User: Which surface of the Rac/Rho-like protein from Hexamita inflata does this 71-residue minibinder cover? Here are the two chains.
Target: MNHYDIVVVGNSQIGKSRALLVYQNQEYYGYYPPALHHNEFATIDGEKIVFSLQDTPGHEDYNQVRPLLYFDSSLFLVCYAVDDRASFNDLTNRWIPEIKQYLDEIPFIIVGLKNDLRYEANDVDVVTEEEGCQLALRCGAHSHILCSAFSNYNINFLINTAVRVAKQGKPKKKKSKCF
Starting binder: MSAFQELVDELAEMRKAGEPDREESYELIALLFELAPSASSNDPPYENSPPYRDLVREIMAAIEEIRRRRR

In silico complex, binder last:
């Protein structure tokens, strides 16, 4: 069975769930319990693939439960919001350490959410594209991908890339790519 | 060890052993996500509340049923 579980991690309030709902063409009600087991379908290189997007709550209350999803994971999406410097810093301070034991075998992609806000009024310390790219290189991520649920930018590209990378598995000694 | 932590540890061990199957695993994990905010509260008597205890009992019963089938 070609079934891949993609686990999505990152701080609360960065737009993780909204990005997944945009891909799934579903409404967002201001909160959303994760759809932990929801089969999606894609065709990659002529092969029909079943996958799931496992949205995880980022709040510390869930620290004991979240790892129950990790050892079955085929790929991690490790997310921050471009307008939230703390969420970017937490990639190295919290999220990558939390999944670190799995990263020798399971690939991950660093995801910059809310990319539309990069072009807005500038009271906010926006994480630059170069900062995200350099983090991906430093941490051995497969790639760094910017996206926006608001403008529906790169959402399909992100998910299709994640499925393709999950199917391929972790390649040895490849440089990260930035998109 | 709290009852919540015991449930988490139990499911982790079962999943390392390859059980329960994927769908049952995610159903139990979803229940644990529902329980987690209550379990991590320091506001007494949260762990003794009827909804918390009912959910713990539901999860324990599901685990017992899975084990019964695998024997």
């Amino acid at each position: 069975m070609n079934h891949y579980d993609i686990v999505v991690v990152g701080n609360s309030q960065i737009g993780k769930s909204r990005a997944l709902l945009v891909y799934q063409n579903q409404e967002y009600y201001g909160y959303y319990p994760p759809a932990l087991h929801h089969n999606e379908f894609a065709t990659i290189d002529g092969e029909k693939i079943v996958f799931s997007l496992q949205d995880t709550p980022g709040h510390e209350d869930y620290n004991q439960v979240r790892p129950l999803l990790y050892f079955d994971s085929s790929l991690f999406l490790v997310c921050y919001a471009v307008d939230d410097r703390a969420s970017f810093n937490d990639l190295t301070n919290r999220w990558i350490p939390e999944i670190k034991q799995y990263l020798d075998e399971i690939p991950f992609i660093i995801v910059g959410l809310k990319n539309d806000l990069r072009y807005e009024a500038n009271d906010v310390d926006v994480v630059t594209e170069e900062e995200g790219c350099q983090l991906a290189l430093r941490c051995g991520a497969h790639s760094h991908i910017l996206c926006s649920a608001f403008s529906n930018y790169n959402i399909n590209f992100l998910i299709n890339t994640a499925v393709r990378v999950a199917k391929q598995g972790k390649p040895k000694k490849k440089k990260s790519k930035c998109f | 060890m709290s009852a919540f932590q015991e449930l988490v540890d139990e499911l982790a061990e079962m999943r390392k052993a390859g059980e329960p199957d994927r769908e049952e695993s995610y159903e139990l994990i979803a229940l644990l996500f529902e329980l987690a905010p209550s379990a991590s509260s320091n506001d007494p008597p949260y762990e003794n509340s009827p909804p918390y205890r009912d959910l713990v009992r539901e999860i324990m019963a599901a685990i017992e049923e899975i084990r019964r089938r695998r024997r």

Reply: It covers a mostly greasy patch with a polar rim. The target's helix offers Q64, V65, R66, L68 and L69, and its loops add L36, Y62 and F71. Around them lie H3, D5, H37, S52, Q54, P57, D61 and D72. Binder helices 1 and 2 lie against this patch. All of this is modelled: the structures, and every statement here about stronger or weaker binding, come from computation, not from an experiment.

User: Step 1 is E23Y with F33L, both on binder helix 2. E23 only grazes the target's H37, while F33 packs on L36, P57, Y62, V65, R66 and L69. Keep or toss, binding-wise?

Reply: Either. Predicted binding is about the same, so the reference stays as it is. Y23 still only grazes H37. L33 keeps P57, Y62 and V65 but loses the other three, while binder L11 picks up L68 and V8 lets it go. Leucine is smaller than phenylalanine but still greasy, which may be why the swap is tolerated.

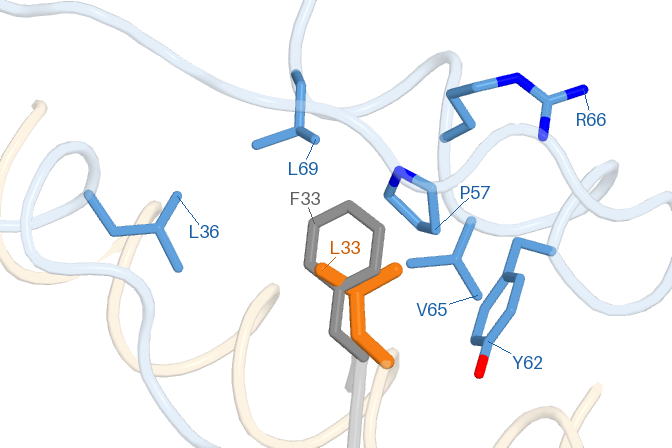
F33L in close-up, with the old side chain in gray, the new one in orange, and the target's L36, P57, Y62, V65, R66 and L69 in blue. In every panel, a dashed line is a polar contact in that particular model; a bond that most other predictions lack is treated as absent in the text.

User: Step 2 combines Q5E and V8A on helix 1 with A36L on helix 2. Q5 hydrogen-bonds to the target's Q64, V8 packs on L68, and A36 packs on Y62. Do these mutations make a weaker binder of the target?

Reply: Yes, much weaker by prediction, and the reference is unchanged. The model finds no trustworthy placement for the variant, so there are no new contacts to read. One plausible factor is V8A, since alanine offers L68 less greasy surface than valine, but the three mutations aren't separated.

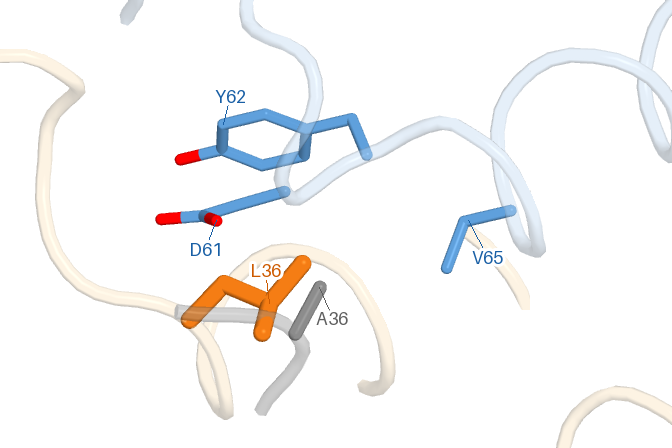
A36L in close-up, with the target's D61, Y62 and V65.

User: Step 3 is A30F, L32F and S40G, all on helix 2. A30 brushes the target's L36, L32 packs on V65, and S40 packs on D61. Better binder, worse binder, or equivalent?

Reply: Worse binder, by a wide predicted margin, so none of the three is carried forward. Again the modelled complex doesn't settle reliably. Two phenylalanines are bulkier than the alanine and leucine they replace, so crowding is a reasonable guess, though S40G could also contribute.

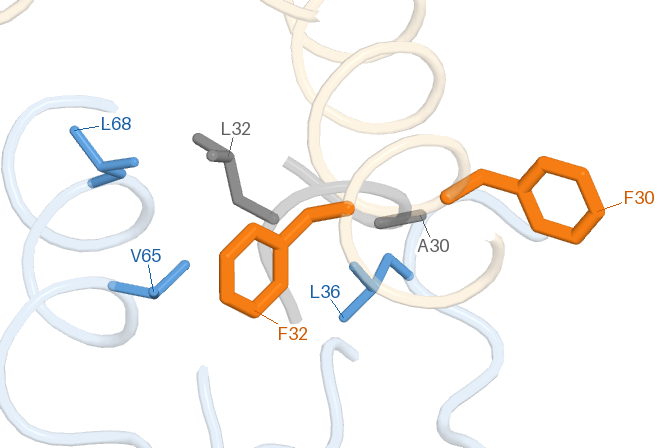
L32F and A30F, laid onto the earlier design's pose, near the target's L36, V65 and L68.

User: Step 4 brings V8R on helix 1, then F33L and P37Y on helix 2. V8 sits on the target's L68, F33 on its broad greasy set from L36 to L69, and P37 on Y62. Keep or toss?

Reply: Toss; binding is predicted to worsen greatly, and the reference stands. No dependable pose comes out. F33L was tolerated beside E23Y, so suspicion leans towards the other two. V8R would put a positive charge against greasy L68, a likely poor match, but P37Y isn't ruled out.

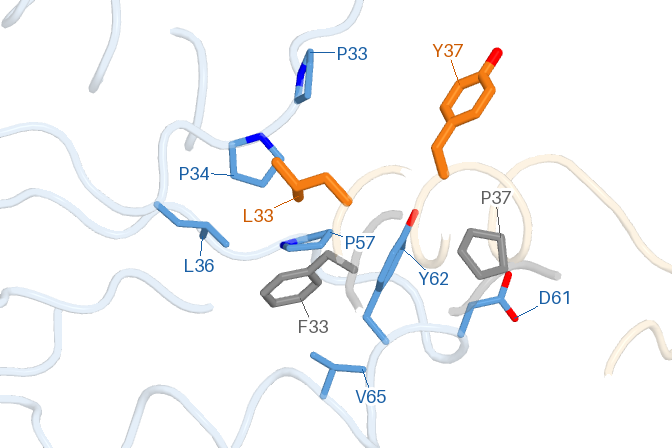
F33L and P37Y, laid onto the earlier design's pose, with the target's P33, P34, L36, P57, D61, Y62 and V65.

User: Step 5 changes three helix 2 residues: R22Y, Y26E and I29A. R22 forms a salt bridge with the target's D5 and hydrogen bonds to H3, H37 and S52. Y26 hydrogen-bonds to D5 and packs on H37, Q54 and L69, while I29 packs on L68 and L69. Does this make the binder weaker?

Reply: Yes, far weaker in the prediction, and all three are dropped. The interface can't be placed with confidence. The charge pattern offers a likely reason: R22Y removes the positive partner of D5, and Y26E adds a negative group nearby. I29A also trims greasy surface, so the blame can't be divided.

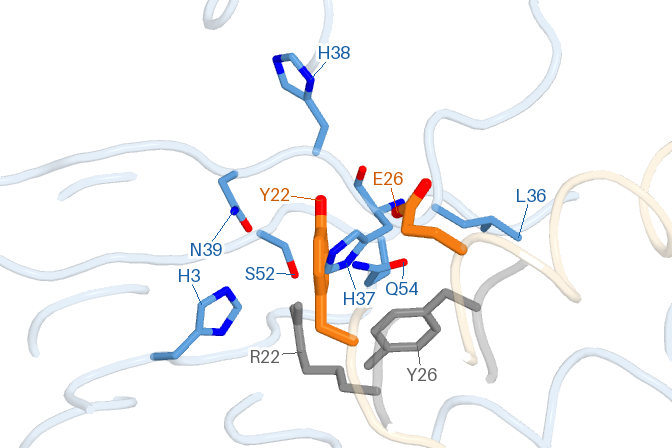
Y26E and R22Y, laid onto the earlier design's pose, around the target's H3, L36, H37, H38, N39, S52 and Q54.

User: Step 6 is L11D on helix 1 with Y26K and I29L on helix 2. L11 lightly touches the target's L68; Y26 and I29 have the contacts just described. How does it evaluate: better, worse, or equivalent?

Reply: Worse binder, with a large predicted drop, so the reference holds. The variant has no reliable modelled pose. L11D and Y26K both bring charge towards greasy leucines, L68 and L69, which probably costs more than it returns. I29L is a milder change, but nothing here tests it alone.

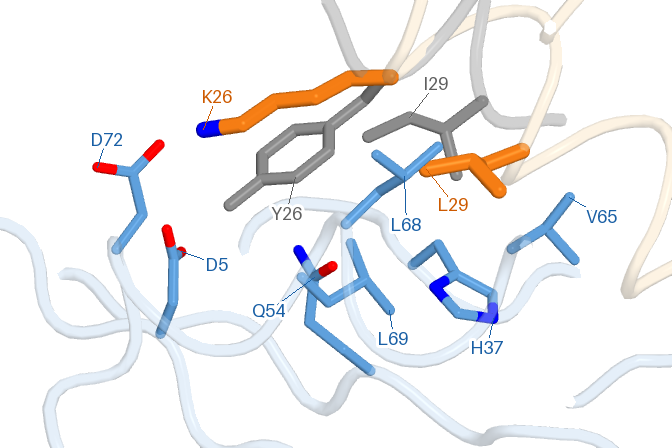
Y26K and I29L in close-up, with the target's D5, H37, Q54, V65, L68, L69 and D72.

User: Step 7 is F4L with R15Q, both on helix 1. F4 packs on the target's Q64 and V65. R15 hydrogen-bonds to the backbone of L68, packs on F71 and forms a salt bridge with D72. Keep or toss?

Reply: Keep; binding is predicted to improve, and F4L and R15Q both enter the reference. L4 retains only Q64. Q15 keeps the L68 backbone bond and the F71 packing but gives up the salt bridge. Elsewhere, V8 now also packs on Q64 and V65, and Y26 gains a hydrogen bond to Q54. Those gains may outweigh the lost charge pair; which mutation brings them isn't shown.

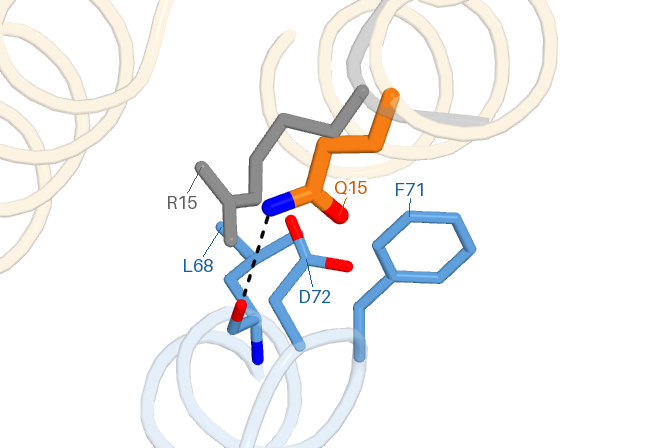
R15Q in close-up, with the target's L68, F71 and D72.

User: Step 8 starts from that new reference with A12W and Q15W on helix 1 and S40Y on helix 2. A12 barely reaches the target's L68, Q15 has the contacts you just gave, and S40 packs on and hydrogen-bonds to D61. Is the result a weaker binder?

Reply: Yes, much weaker as predicted, and the reference keeps A12, Q15 and S40. W12 does pack on L68 and Y102, and W15 on L68 and F71, but Y40 has no lasting contact. The binder shifts: V8 loses Q64 and V65, Y26 loses its bond to Q54, and R22 pairs with D72. Bulky tryptophans may be forcing that shift, so their own new contacts don't make up for it.

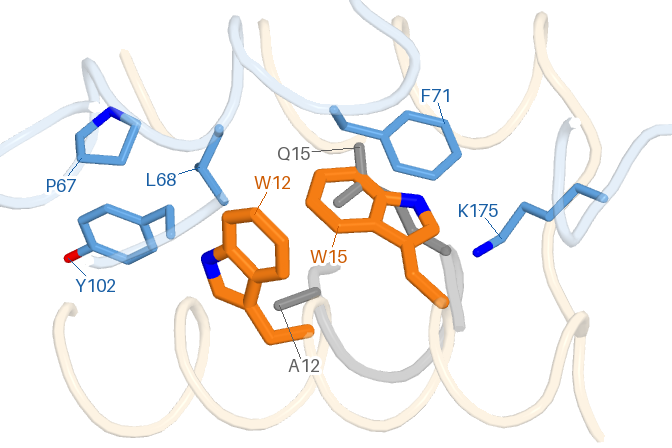
Q15W and A12W in close-up, with the target's P67, L68, F71, Y102 and K175.

User: Step 9 is R22W and F33L on helix 2. R22 now hydrogen-bonds to the target's H3 and S52 and pairs with D5, and F33 still covers its broad greasy set. Better, worse, or equivalent?

Reply: Worse binder, by a large predicted margin, and neither mutation is kept. No pose can be trusted. R22W removes the positive charge that faces D5, a likely cost. F33L looked harmless in step 1, which points towards position 22 without proving it.

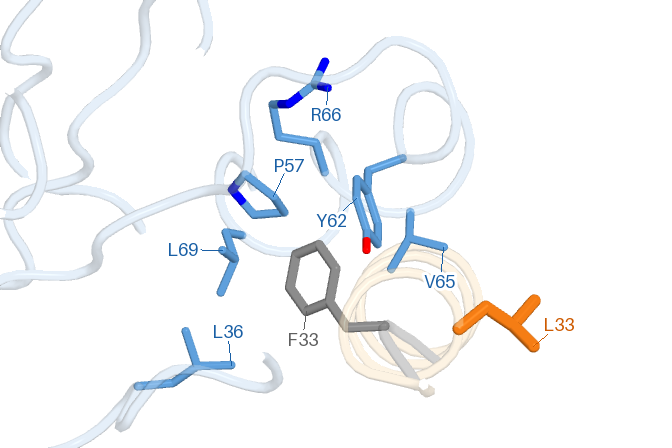
F33L, laid onto the earlier design's pose, with the target's L36, P57, Y62, V65, R66 and L69.

User: Step 10 has Q5D and Q15K on helix 1 and S40A on helix 2. Q5 hydrogen-bonds to the target's Q64, Q15 to the backbone of L68, and S40 to D61. Keep or toss?

Reply: Toss; predicted binding falls sharply, and the reference is unchanged. The modelled pose is again unreliable. The contacts don't explain why: S40A loses a polar group beside D61, but the starting design carried a positive residue at 15, so charge there isn't an obvious fault.

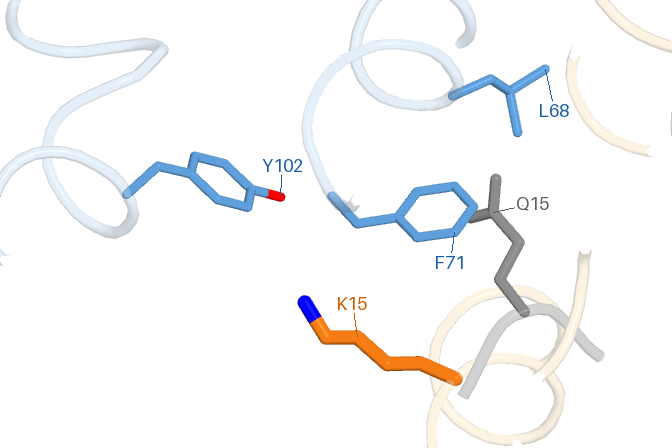
Q15K in close-up, with the target's L68, F71 and Y102.

User: Step 11 is L4D and A12L on helix 1 with R22I on helix 2. L4 packs on the target's Q64, A12 grazes L68, and R22 holds D5, H3 and S52. Does this weaken the binder?

Reply: Yes, by a lot in the prediction, so the reference stays put. There is no confident arrangement to inspect. R22I, like the tyrosine and tryptophan before it, takes away the charge opposite D5, which probably hurts; L4D and A12L may add to the loss.

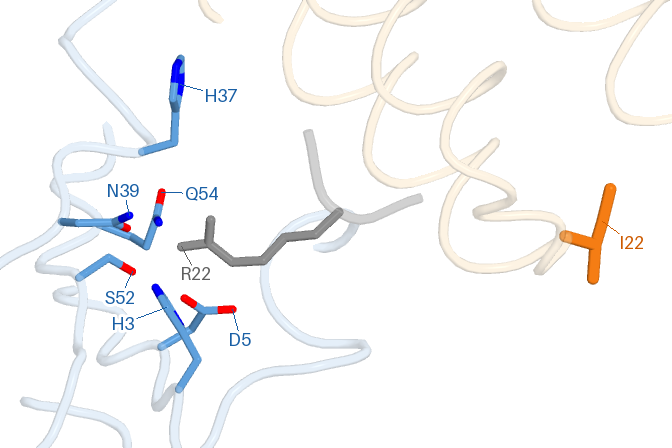
R22I, laid onto the earlier design's pose, near the target's H3, D5, H37, N39, S52 and Q54.

User: Step 12 keeps the charge at that position: R22K, with K16V on helix 1 and A30G on helix 2. K16 grazes the target's F71 and A30 grazes L36. Better binder, worse, or equivalent?

Reply: Worse binder, and the predicted loss is large; all three are left out. The model can't place the complex securely. Lysine keeps the positive charge, so charge alone may not be enough at 22. Still, glycine tends to loosen helices, and A30G could be responsible instead.

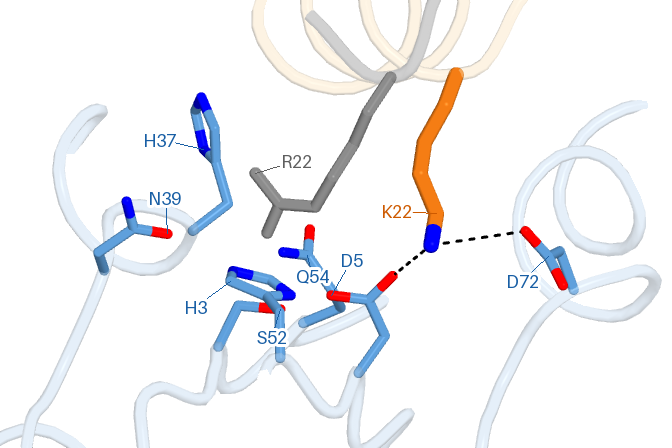
R22K in close-up, with the target's H3, D5, H37, N39, S52, Q54 and D72.

User: Step 13 is S25K and Y26F on helix 2 with M60R on helix 3. S25 and M60 have no steady contact. Y26 hydrogen-bonds to the target's D5 and Q54 and packs on H37, Q54 and L69. Keep or toss?

Reply: Keep; binding is predicted to improve, and all three join the reference. K25 forms a salt bridge with D72. F26 gives up both hydrogen bonds but packs on L36, H37, Q54 and L69. R60 still touches nothing steadily. The new charge pair and a greasier ring are likely helps, though their shares are unknown.

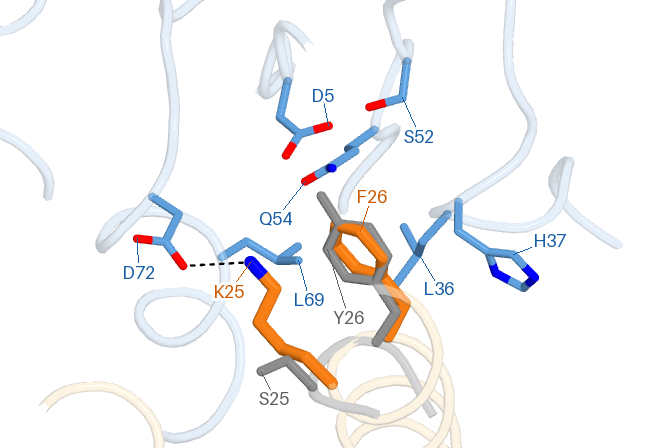
Y26F and S25K in close-up, with the target's D5, L36, H37, S52, Q54, L69 and D72.

User: Step 14 is Q5E and Q15L on helix 1 with P37A on helix 2. Q5 hydrogen-bonds to the target's Q64, Q15 bonds to the L68 backbone and packs on F71, and P37 packs on Y62. A weaker binder?

Reply: No, a stronger one by prediction, and all three are carried forward. L15 packs on both L68 and F71, A37 stays on Y62, E5 only grazes Q64, and L11 drops L68. A greasy leucine suits the greasy pair L68 and F71, which may repay the lost hydrogen bonds, but the mutations aren't isolated.

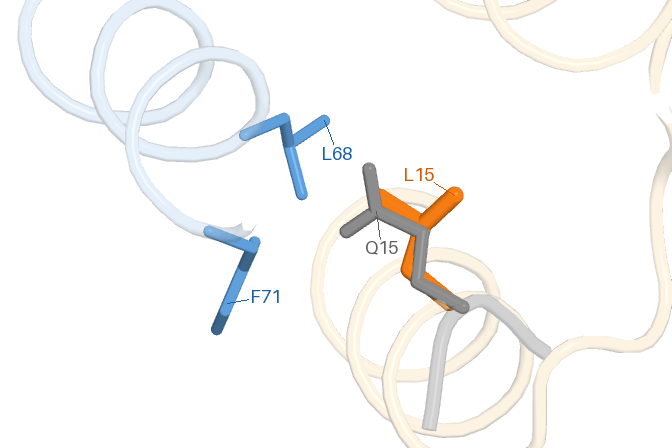
Q15L in close-up, with the target's L68 and F71.

User: Step 15 is V8L on helix 1 with F26L and I29F on helix 2. V8 packs on the target's Q64 and L68, F26 on L36, H37, Q54 and L69, and I29 on L68 and L69. How does it evaluate?

Reply: Worse binder, with a big predicted loss, so V8, F26 and I29 remain. The binder takes a different pose: L8 moves to Y62 and V65, L26 keeps only Q54, and F29 only L69. Greasy side chains aren't interchangeable here; their size and shape probably matter.

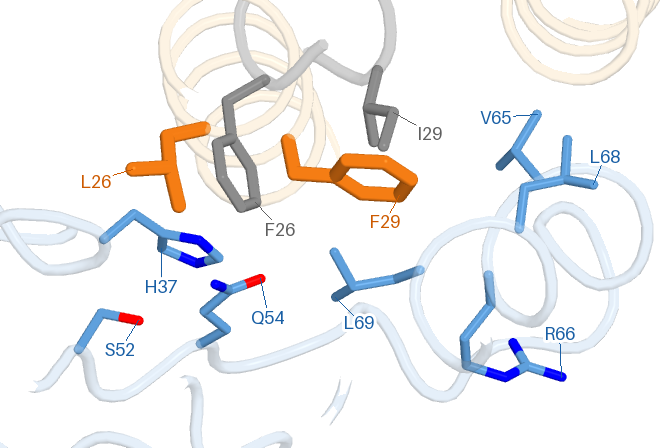
F26L and I29F in close-up, with the target's H37, S52, Q54, V65, R66, L68 and L69.

User: Step 16 is A12Y on helix 1 and E23Q on helix 2. A12 barely meets the target's L68, while E23 packs on and hydrogen-bonds to H37. Keep or toss?

Reply: Either. Binding is predicted to be about the same, and the reference stays. Y12 now packs on L68 and F71, while Q23 keeps its packing on H37 but loses the hydrogen bond. A small gain and a small loss may cancel.

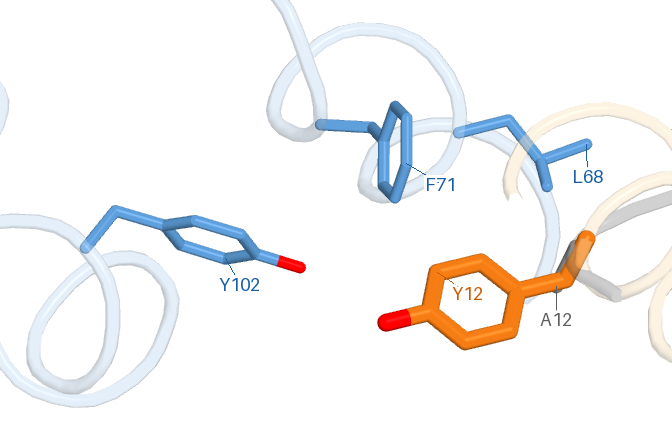
A12Y in close-up, with the target's L68, F71 and Y102.

User: Which design stands at the end?

Reply: The one from step 14, predicted to bind far better than the start. It carries F4L, Q5E, R15L (by way of glutamine), S25K, Y26F, P37A and M60R.
Best design: MSALEELVDELAEMLKAGEPDREEKFELIALLFELAASASSNDPPYENSPPYRDLVREIRAAIEEIRRRRR

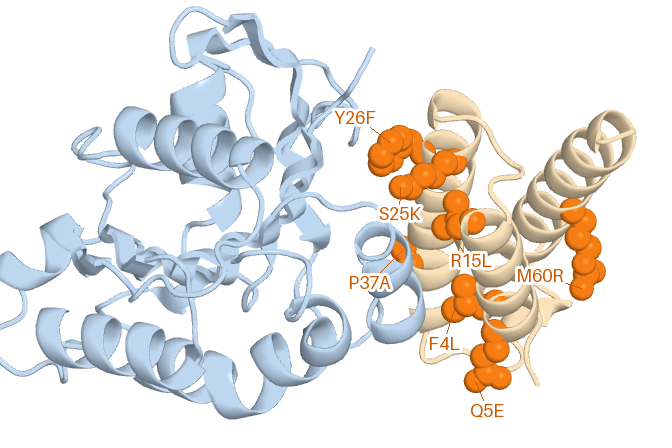
The whole final complex, with the target in pale blue, the binder in pale orange, and the side chains that differ from the start as orange spheres.

User: So what does this target want from a binder?

Reply: The predictions favor a greasy core with a few well-placed charges. V8, I29, L32 and F33 cover V65, L68, L69 and Y62, and should stay greasy. Every replacement tried at 8, 29 or 32 came in a much weaker combination; at 33, leucine passed once. Position 26 favors phenylalanine: glutamate, lysine and leucine all appeared in poor combinations. Position 15 does well with leucine against L68 and F71.

At the rim, arginine at 22 is the safest choice beside D5 and H3, since tyrosine, tryptophan, isoleucine and lysine all came with large losses, though never alone. Lysine at 25 can pair with D72. Alanine fits at 36 and 37 beside Y62, and serine at 40 is best left beside D61. Position 23 looks forgiving, and 12 accepts tyrosine.

What to avoid, on these predictions, is charge facing the leucines, extra bulk that shifts the helices, and trading away R22. Most mutations were tested in groups, so these are leanings rather than proofs.